Designing a minibinder for a bacterial carbonic anhydrase

The target is a carbonic anhydrase from Candidatus Uhrbacteria, and the sequence shown may be one domain of it.

Target sequence: MLLNNQKNAHHCEALVVHCIDFRFHEAIRDFLKNELVIKSYDLLTIPGAAKHLTAAGSASRREGLLEDMGVSLRLHAPKKIILINHADCGAYGGASAFASVEEERKNHEAALKEAAEVLQQNFSGITVKLYYADLADKNITLSPIQ

Starting binder, 69 residues: RSASDVDYVEFSSDPRGYYINYFDENDEQFAKARVTEEEYEAAQAFMVAADEPDDSAAAGLLYEEFYLQ

The predicted pose of the binder on its target:
């Protein structure tokens, strides 16, 4: 058997979770490749991304998402989870559900931080990196969340 | 800190410039270098082309080239 280079054959660098919103796929892919230099990742998309890992989400979708994330962690052993929310997300009611861009951003930051705590409770020792994809006119900018 | 302390890099930009951000094995940023747009693009291409297990060595080379000089 020729498995000389197989020690990373079933491992990836990250598990990425983000929303289904078509407007952000290319920007997120480019960000992961060019800014974060992530060369291999599992990808899970779910409407609302972090939402279902918070109290505002659906309990059944949370259970399913955690189960699916667990499959990635067990099979491919990514060292980190990258969780990305985005501006004008329909699962949060869109940008119009907030009084301002600042209020919307703060709401997504809070959701991301709450979700990170849930992930760390469910997957001990995992590094969770959080990002927010802002949309201004036609420009998408991804920013880290502390 | 030395090149051997670099575990990985991340790239960022803002209206003021282009940056290479240096992280250790604990995911802690310990250095940031402001570079020209041309240097940024070259460093990105270099890191994107690098394969594991060479990623940390490649990141260390960027540290020597763009931070320590």
């Amino acid at each position: 058997m020729l498995l000389n280079n197989q020690k990373n054959a079933h491992h990836c660098e990250a598990l990425v979770v983000h929303c289904i919103d078509f407007r952000f796929h290319e920007a997120i892919r480019d960000f992961l490749k060019n800014e974060l230099v992530i060369k291999s990742y599992d990808l899970l998309t779910i409407p609302g991304a972090a939402k279902h890992l918070t109290a505002a989400g659906s309990a059944s979708r949370r259970e399913g998402l955690l189960e699916d994330m667990g499959v990635s962690l067990r099979l491919h052993a990514p060292k980190k989870i990258i969780l990305i929310n985005h501006a004008d997300c329909g699962a949060y009611g869109g940008a119009s559900a907030f009084a301002s861009v600042e209020e919307e951003r703060k709401n997504h930051e809070a959701a991301l931080k709450e979700a990170a705590e849930v992930l760390q409770q469910n997957f001990s020792g995992i590094t969770v990196k959080l990002y927010y994809a802002d949309l201004a006119d036609k420009n998408i900018t991804l920013s880290p969340i502390q | 800190r030395s090149a051997s302390d670099v575990d990985y890099v991340e790239f960022s930009s803002d209206p003021r410039g282009y940056y290479i951000n240096y992280f250790d094995e604990n995911d802690e940023q310990f250095a940031k270098a402001r570079v020209t747009e041309e240097e940024y693009e070259a460093a990105q291409a270099f890191m994107v082309a690098a394969d594991e297990p060479d990623d940390s060595a490649a990141a260390g080379l960027l540290y020597e080239e763009f931070y320590l000089q």

The site includes a helical stretch, target K33 to L36, and the loop residues that follow, target V37 and K39. Target H11, E13, K79, K80, T127, K129 and Y131 complete a surface rich in charged side chains. Below, target residues are always marked as such, and all others belong to the binder. Every structure and binding outcome here is computed, not measured.

Design 1 makes E10D in the binder's first strand, where E10 rests against target L36 and forms a salt bridge with target K129. Does the mutation weaken the interaction?

Prediction: No, the interaction is essentially unaffected. The shorter D10 keeps touching target L36 but loses the bridge. D27 takes it over, giving up a hydrogen bond to target T127, and this probably compensates. The starting binder remains the current lead.

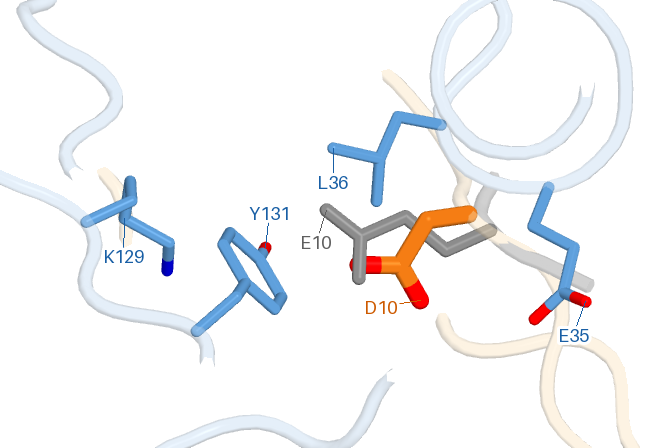
E10D is shown with the old side chain gray, the new one orange, and target E35, L36, K129 and Y131 blue. These views use one predicted model apiece and draw its polar contacts as dashes; a bond that most other predictions lack is treated as absent in the text.

Design 2 combines F11L, Y40R, Q44T and V48T. F11 lies against target E35 and V37 and shares a backbone hydrogen bond with the former. In the first helix, Y40 grazes target E35, Q44 bonds to the backbone of target N34, and V48 touches target K33. True or false: binding changes very little.

Prediction: False; binding deteriorates sharply, and no reliable pose emerges. Trimming several contacting side chains may remove too much packing, though no single mutation can be blamed.

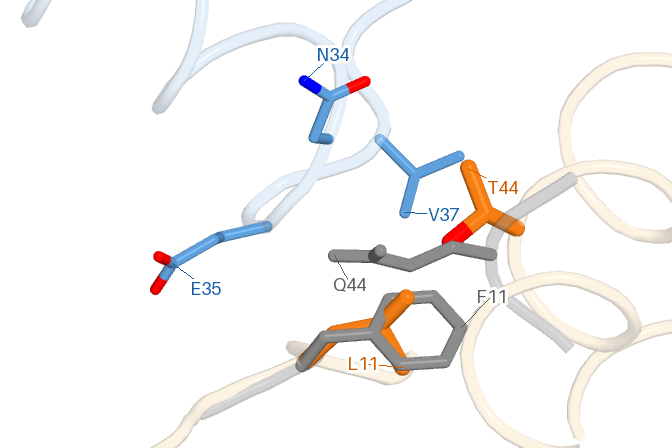
F11L and Q44T are shown with target N34, E35 and V37.

Design 3 tries V9W, Y40R and M47W. V9 skims target L36 and V37, and Y40 skims target E35. M47 rests on target V37 while its backbone bonds to target K39. Judge this variant: does binding drop?

Prediction: Yes, it drops steeply, and the binder cannot be placed with confidence. The tryptophans may crowd target V37, although Y40R could also contribute.

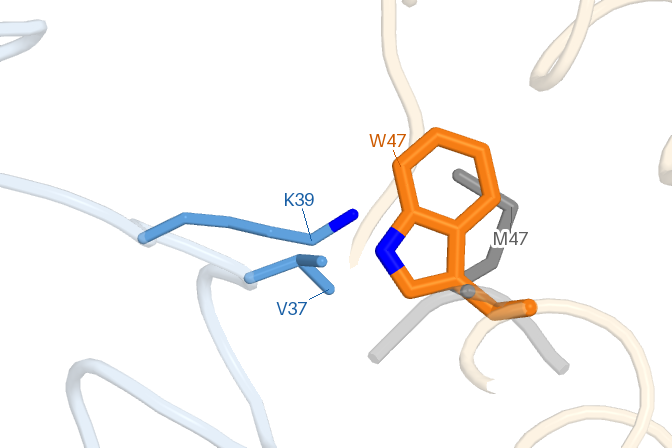
M47W is laid onto the earlier design's pose beside target V37 and K39.

Design 4 pairs V9L with A50L. V9 has only slight contact with target L36 and V37, and the backbone of loop residue A50 bonds to target K39. Does the pair hurt or help binding?

Prediction: It helps. Both leucines keep the old contacts, while E52 and D55 no longer sit close to target E13. Less repulsion between acids may explain the gain. This becomes the current lead.

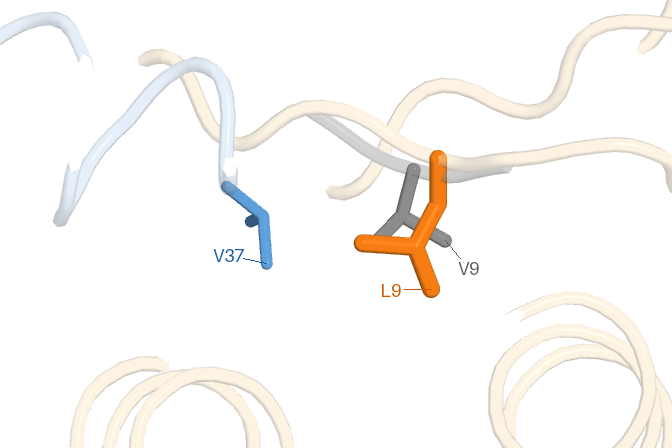
V9L is shown beside target V37.

Design 5 introduces E10S and D27S. E10 touches target L36 and pairs with target K129, and loop residue D27 hydrogen-bonds to target T127. Do the serines weaken the interaction?

Prediction: Yes, they weaken it greatly, leaving no dependable pose. Both acids that can pair with target K129 are gone, so presumably neither position can cover for the other.

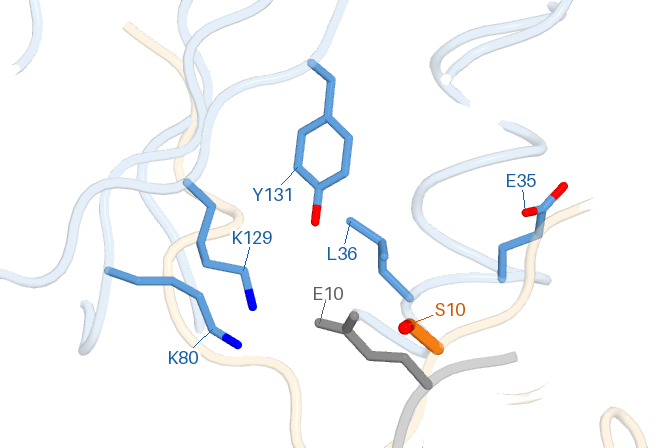
E10S is overlaid on the earlier design's pose with target E35, L36, K80, K129 and Y131.

Design 6 reverses a charge in the second helix with D55R. D55 forms a salt bridge with target K39. True or false: compared with the current lead, binding changes very little.

Prediction: False; binding improves. R55 pairs with target E13, bonds to the backbone of target V37, and lies against target V37 and K39. Target K39 gains D51 as a partner and trades the backbone of M47 for that of V48, while E52 bonds to target H11. These gains apparently outweigh placing two positive charges close together. D55R is carried forward.

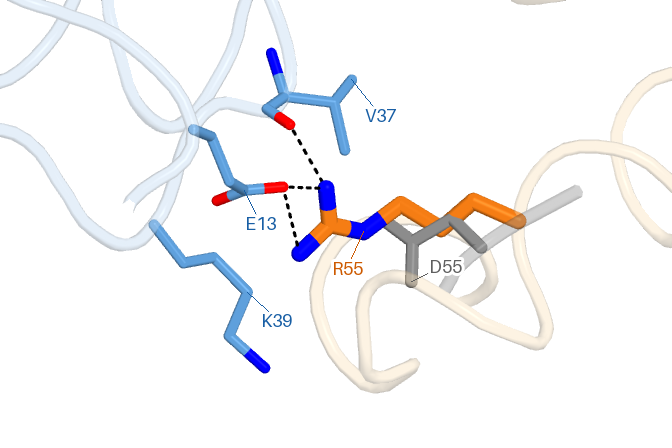
D55R is shown with target E13, V37 and K39.

Design 7 makes Y40K, replacing a tyrosine that only brushes target E35. Judge this variant: does binding drop?

Prediction: No, it holds steady. K40 forms a salt bridge with target E35, and Q44 adds a hydrogen bond there. Lost packing, of Q44 against target N34 and R55 against target V37, may cancel the benefit. The current lead is unchanged.

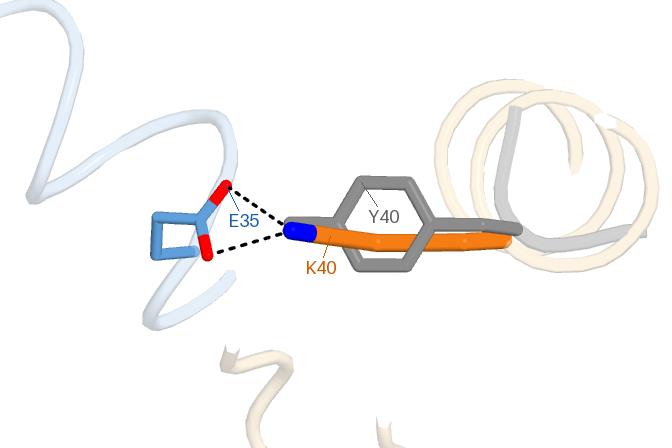
Y40K is shown beside target E35.

Design 8 combines E10D, S12L and M47I. E10 contacts target L36 and K129, S12 grazes target E35, and M47 rests on target V37. Say whether the set hurts or helps binding.

Prediction: It hurts badly. D27 again takes over the bridge to target K129, I47 still meets target V37, and L12 reaches toward target P144. Hydrogen bonds from Y8 to target K129 and from E52 to target H11 disappear. Since E10D alone is neutral in design 1, suspicion falls on the bulkier L12 or the branched I47.

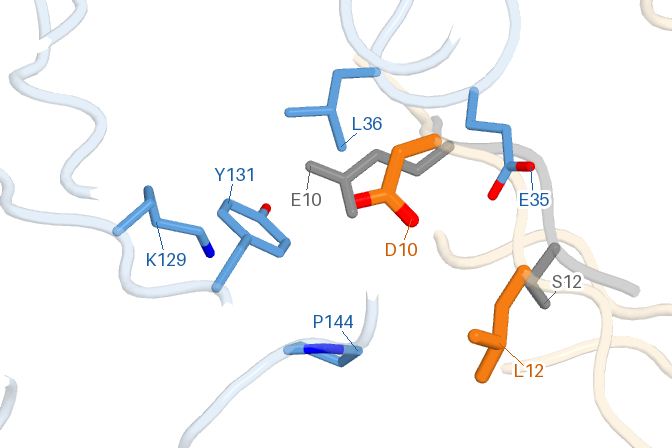
E10D and S12L are shown with target E35, L36, K129, Y131 and P144.

Design 9 makes Y18F and K32R in the second and third strands, plus P53A and L61E in the second helix. None of the old residues steadily contacts the target. Do these mutations weaken the interaction?

Prediction: No, the interaction tightens. The new residues make no steady contact either, and D51 loses its bridge to target K39, so the contacts do not explain the gain. An effect on the binder's own fold is possible. All four mutations join the current lead.

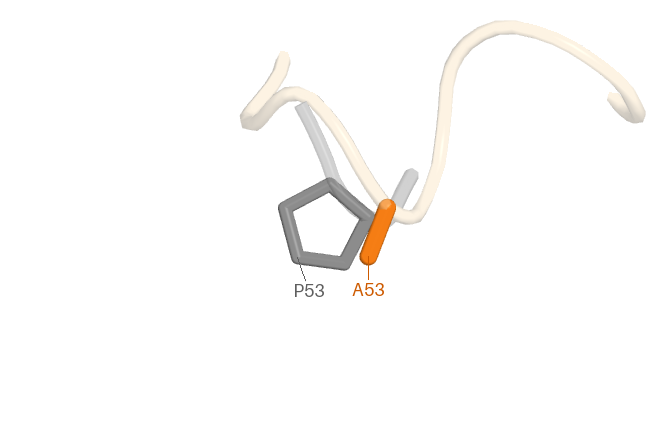
P53A is shown, with no target residue near enough to draw.

Design 10 brings together E10D, P15E and Y40K. E10 contacts target L36 and K129, P15 sits in a loop with no lasting target contact, and Y40 skims target E35. True or false: binding changes very little.

Prediction: False; binding improves. D10 stays against target L36, D27 pairs with target K129, and K40 and Q44 engage target E35. E15 makes no steady contact. E10D and Y40K are each neutral alone in earlier designs, so the gain may come from P15E or from the combination. This is now the current lead.

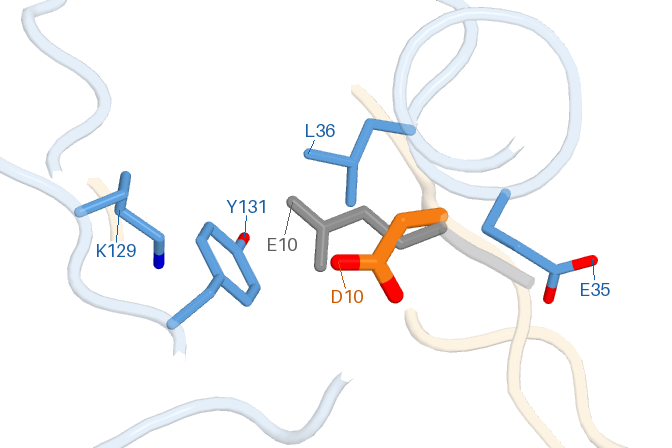
E10D is shown with target E35, L36, K129 and Y131.

Design 11 makes S12K in the first strand, where the serine lightly touches target E35. Judge this variant: does binding drop?

Prediction: Yes, it drops sharply. K12 merely brushes target L142, S143 and P144, which hardly explains so large a loss. Together with design 8, this suggests that position 12 suits a small side chain.

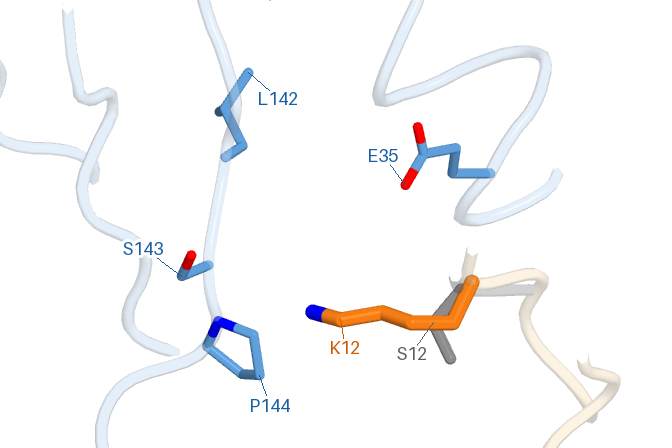
S12K is shown with target E35, L142, S143 and P144.

Design 12 exchanges one positive residue for another with K40R. K40 forms a salt bridge with target E35. Does the exchange hurt or help binding?

Prediction: It hurts. R40 scarcely meets target E35, and Q44 loses its hydrogen bond there. Tyrosine also lacks these bonds yet matches lysine in design 7, so arginine's shape may fit poorly, or the bonds may matter more in the current lead.

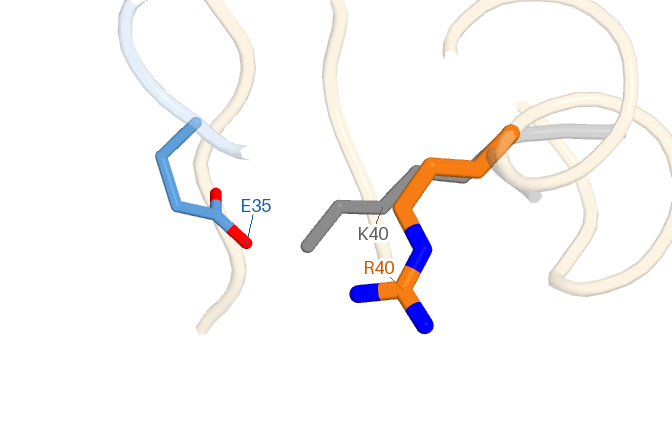
K40R is shown beside target E35.

Design 13 makes D27L. D27 rests on target T127 and pairs with target K129. Does the mutation weaken the interaction?

Prediction: Yes, it weakens it greatly. L27 lies against target K79 and T127 and makes a backbone hydrogen bond to target K129, while D7 replaces E52 as the partner of target K79. Hydrophobic contact seems a poor substitute for a negative charge among these lysines.

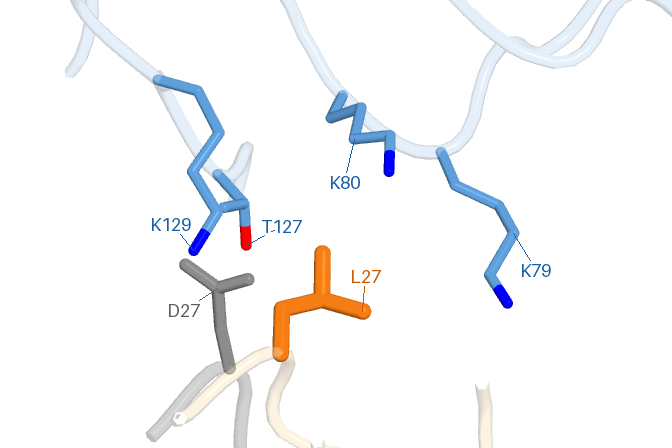
D27L is shown with target K79, K80, T127 and K129.

Design 14 pairs F11M with E52W. F11 sits against target E35 and V37. E52 bonds to target H11, bridges to target K79 and touches the like-charged target E13. True or false: binding changes very little.

Prediction: False; binding deteriorates severely, with no trustworthy pose. Losing the flat ring at position 11, replacing the acid at 52 with a bulky ring, or both could be responsible.

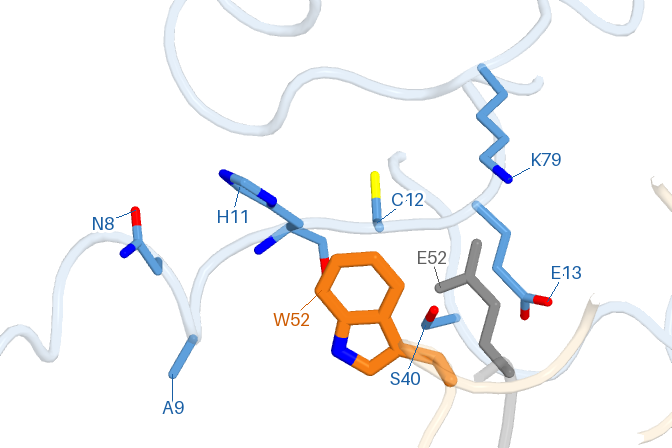
E52W is shown among target residues including H11, E13, S40 and K79.

Design 15 combines D10S, F23H, K40Y and Q44H. D10 touches target L36, and F23 in the second strand grazes target K129. K40 and Q44 engage target E35, and Q44 also bonds to the backbone of target N34. Judge this variant: does binding drop?

Prediction: Yes, it drops steeply. H44 keeps the backbone bond, but S10 makes only glancing contact, and H23 and Y40 make none that lasts. F11, D27 and V48 also lose packing, which suggests a general loosening of the interface.

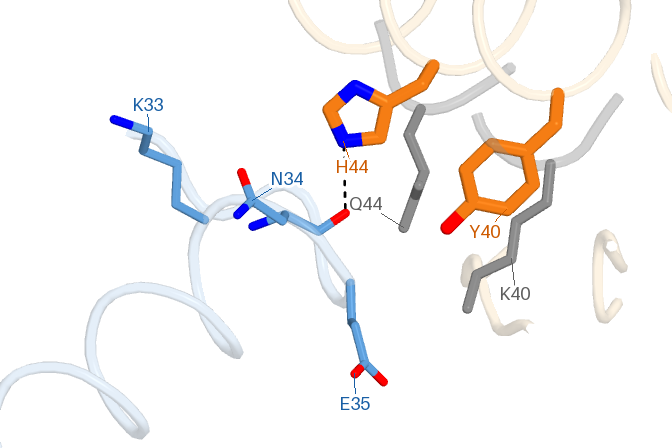
Q44H and K40Y are shown with target K33, N34 and E35.

Design 16 makes D27Q, E52D and R55H. The old residues form salt bridges with target K129, K79 and E13, respectively. Say whether the set hurts or helps binding.

Prediction: It hurts a great deal. Q27 hydrogen-bonds to target K80 and K129, D52 to target S40, and H55 to target E13. All three original bridges are gone, and these bonds seem unable to replace them, even with D7 now pairing with target K79.

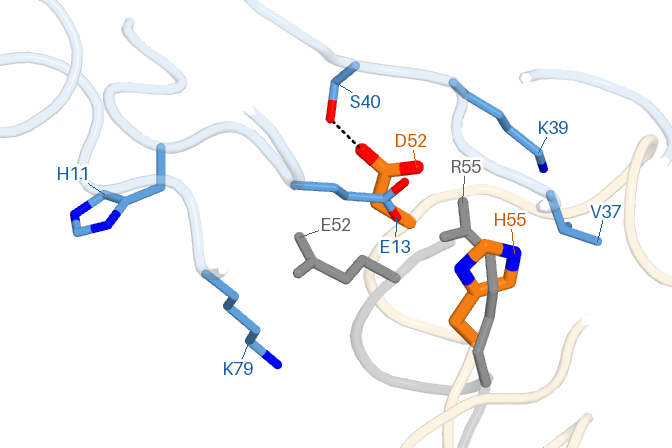
E52D and R55H are shown with target H11, E13, V37, K39, S40 and K79.

Design 17 tries D27E, M47Y, A49Q and E52M. D27 pairs with target K129, M47 rests on target V37, A49 skims target K39, and E52 engages target H11 and K79. Do the mutations weaken the interaction?

Prediction: Yes, they weaken it. Y47 and Q49 keep the old contacts, but E27 bridges to target K80 instead, and M52 only leans on target E13. The shifted bridge and the lost polar contacts at position 52 are plausible causes.

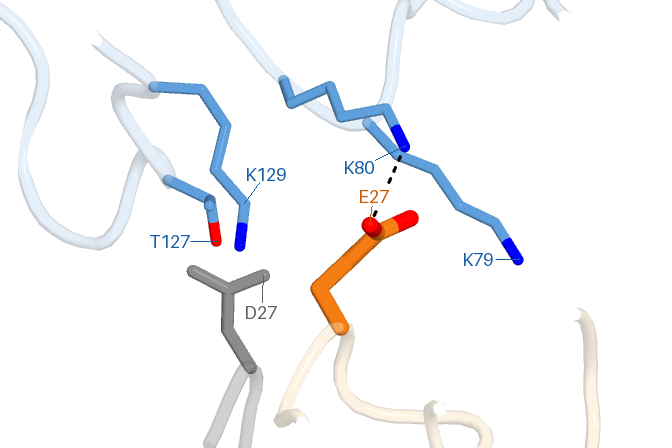
D27E is shown with target K79, K80, T127 and K129.

Design 18 combines D27W, Q44H and R55Q. D27 contacts target T127 and K129, Q44 bonds to target N34 and E35, and R55 spans target E13, V37 and K39. True or false: binding changes very little.

Prediction: False; binding deteriorates sharply, and the binder's placement is uncertain. Removing the charged partners of both target K129 and target E13 is a likely reason, though the mutations cannot be separated.

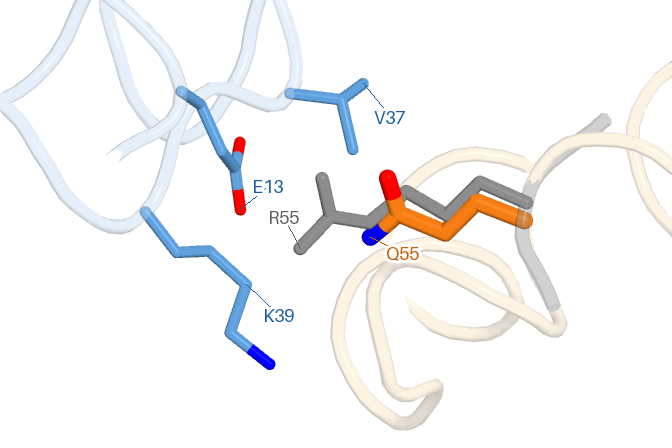
R55Q is laid onto the earlier design's pose with target E13, V37 and K39.

Design 19 makes L9F, Q44N, L50I and R55I. L9 brushes target L36 and V37, Q44 bonds to target N34 and E35, the L50 backbone bonds to target K39, and R55 pairs with target E13. Judge this variant: does binding drop?

Prediction: Yes, it drops heavily, and no convincing pose is found. Isoleucine cannot supply arginine's salt bridge, and asparagine may fall short of glutamine's partners, but the other mutations could matter too.

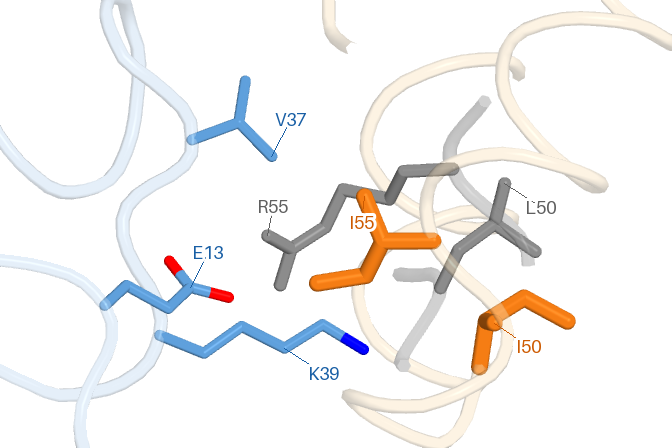
R55I and L50I are shown with target E13, V37 and K39.

The best design overall is design 10, predicted to bind far better than the start. It carries V9L, E10D, P15E, Y18F, K32R, Y40K, A50L, P53A, D55R and L61E.

Final sequence: RSASDVDYLDFSSDERGFYINYFDENDEQFARARVTEEEKEAAQAFMVALDEADRSAAAGELYEEFYLQ

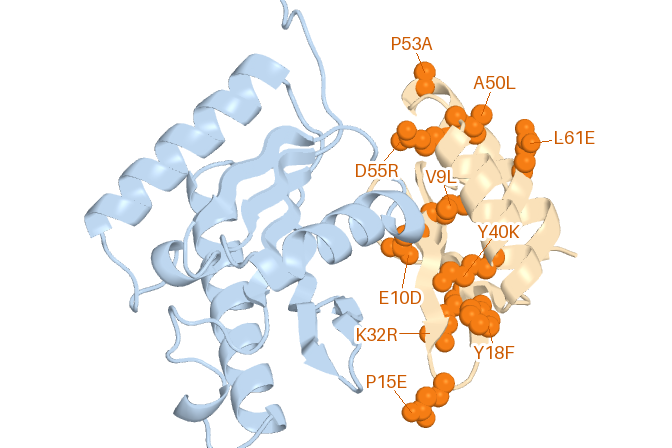
The whole final complex is shown with the target pale blue, the binder pale orange, and side chains that differ from the start as orange spheres.

For this target, the predictions favor a compact packing patch surrounded by matched charges. In the patch, F11 joins backbone to backbone with target E35 and shares target V37 with M47, while D10 covers target L36 and V48 meets target K33. The backbones of V48 and L50 hold target K39, and Q44 bonds to target N34 and E35. Support for most of these side chains comes only from grouped mutations.

The clearest predicted preferences are for arginine at 55, reaching target E13 and the backbone of target V37, and for an acid paired with target K129, supplied by E10 or, once that is shortened, by D27. Glutamate at 52 appears to suit target H11 and K79. At 40, facing target E35, lysine is favored over arginine, though alone it does no better than tyrosine. Positions outside the interface are also worth varying.

The predictions argue against large side chains at 12 and a hydrophobic residue at 27. With less certainty about individual causes, they also disfavor replacing F11, adding tryptophans around target V37, and removing several charged contacts at once.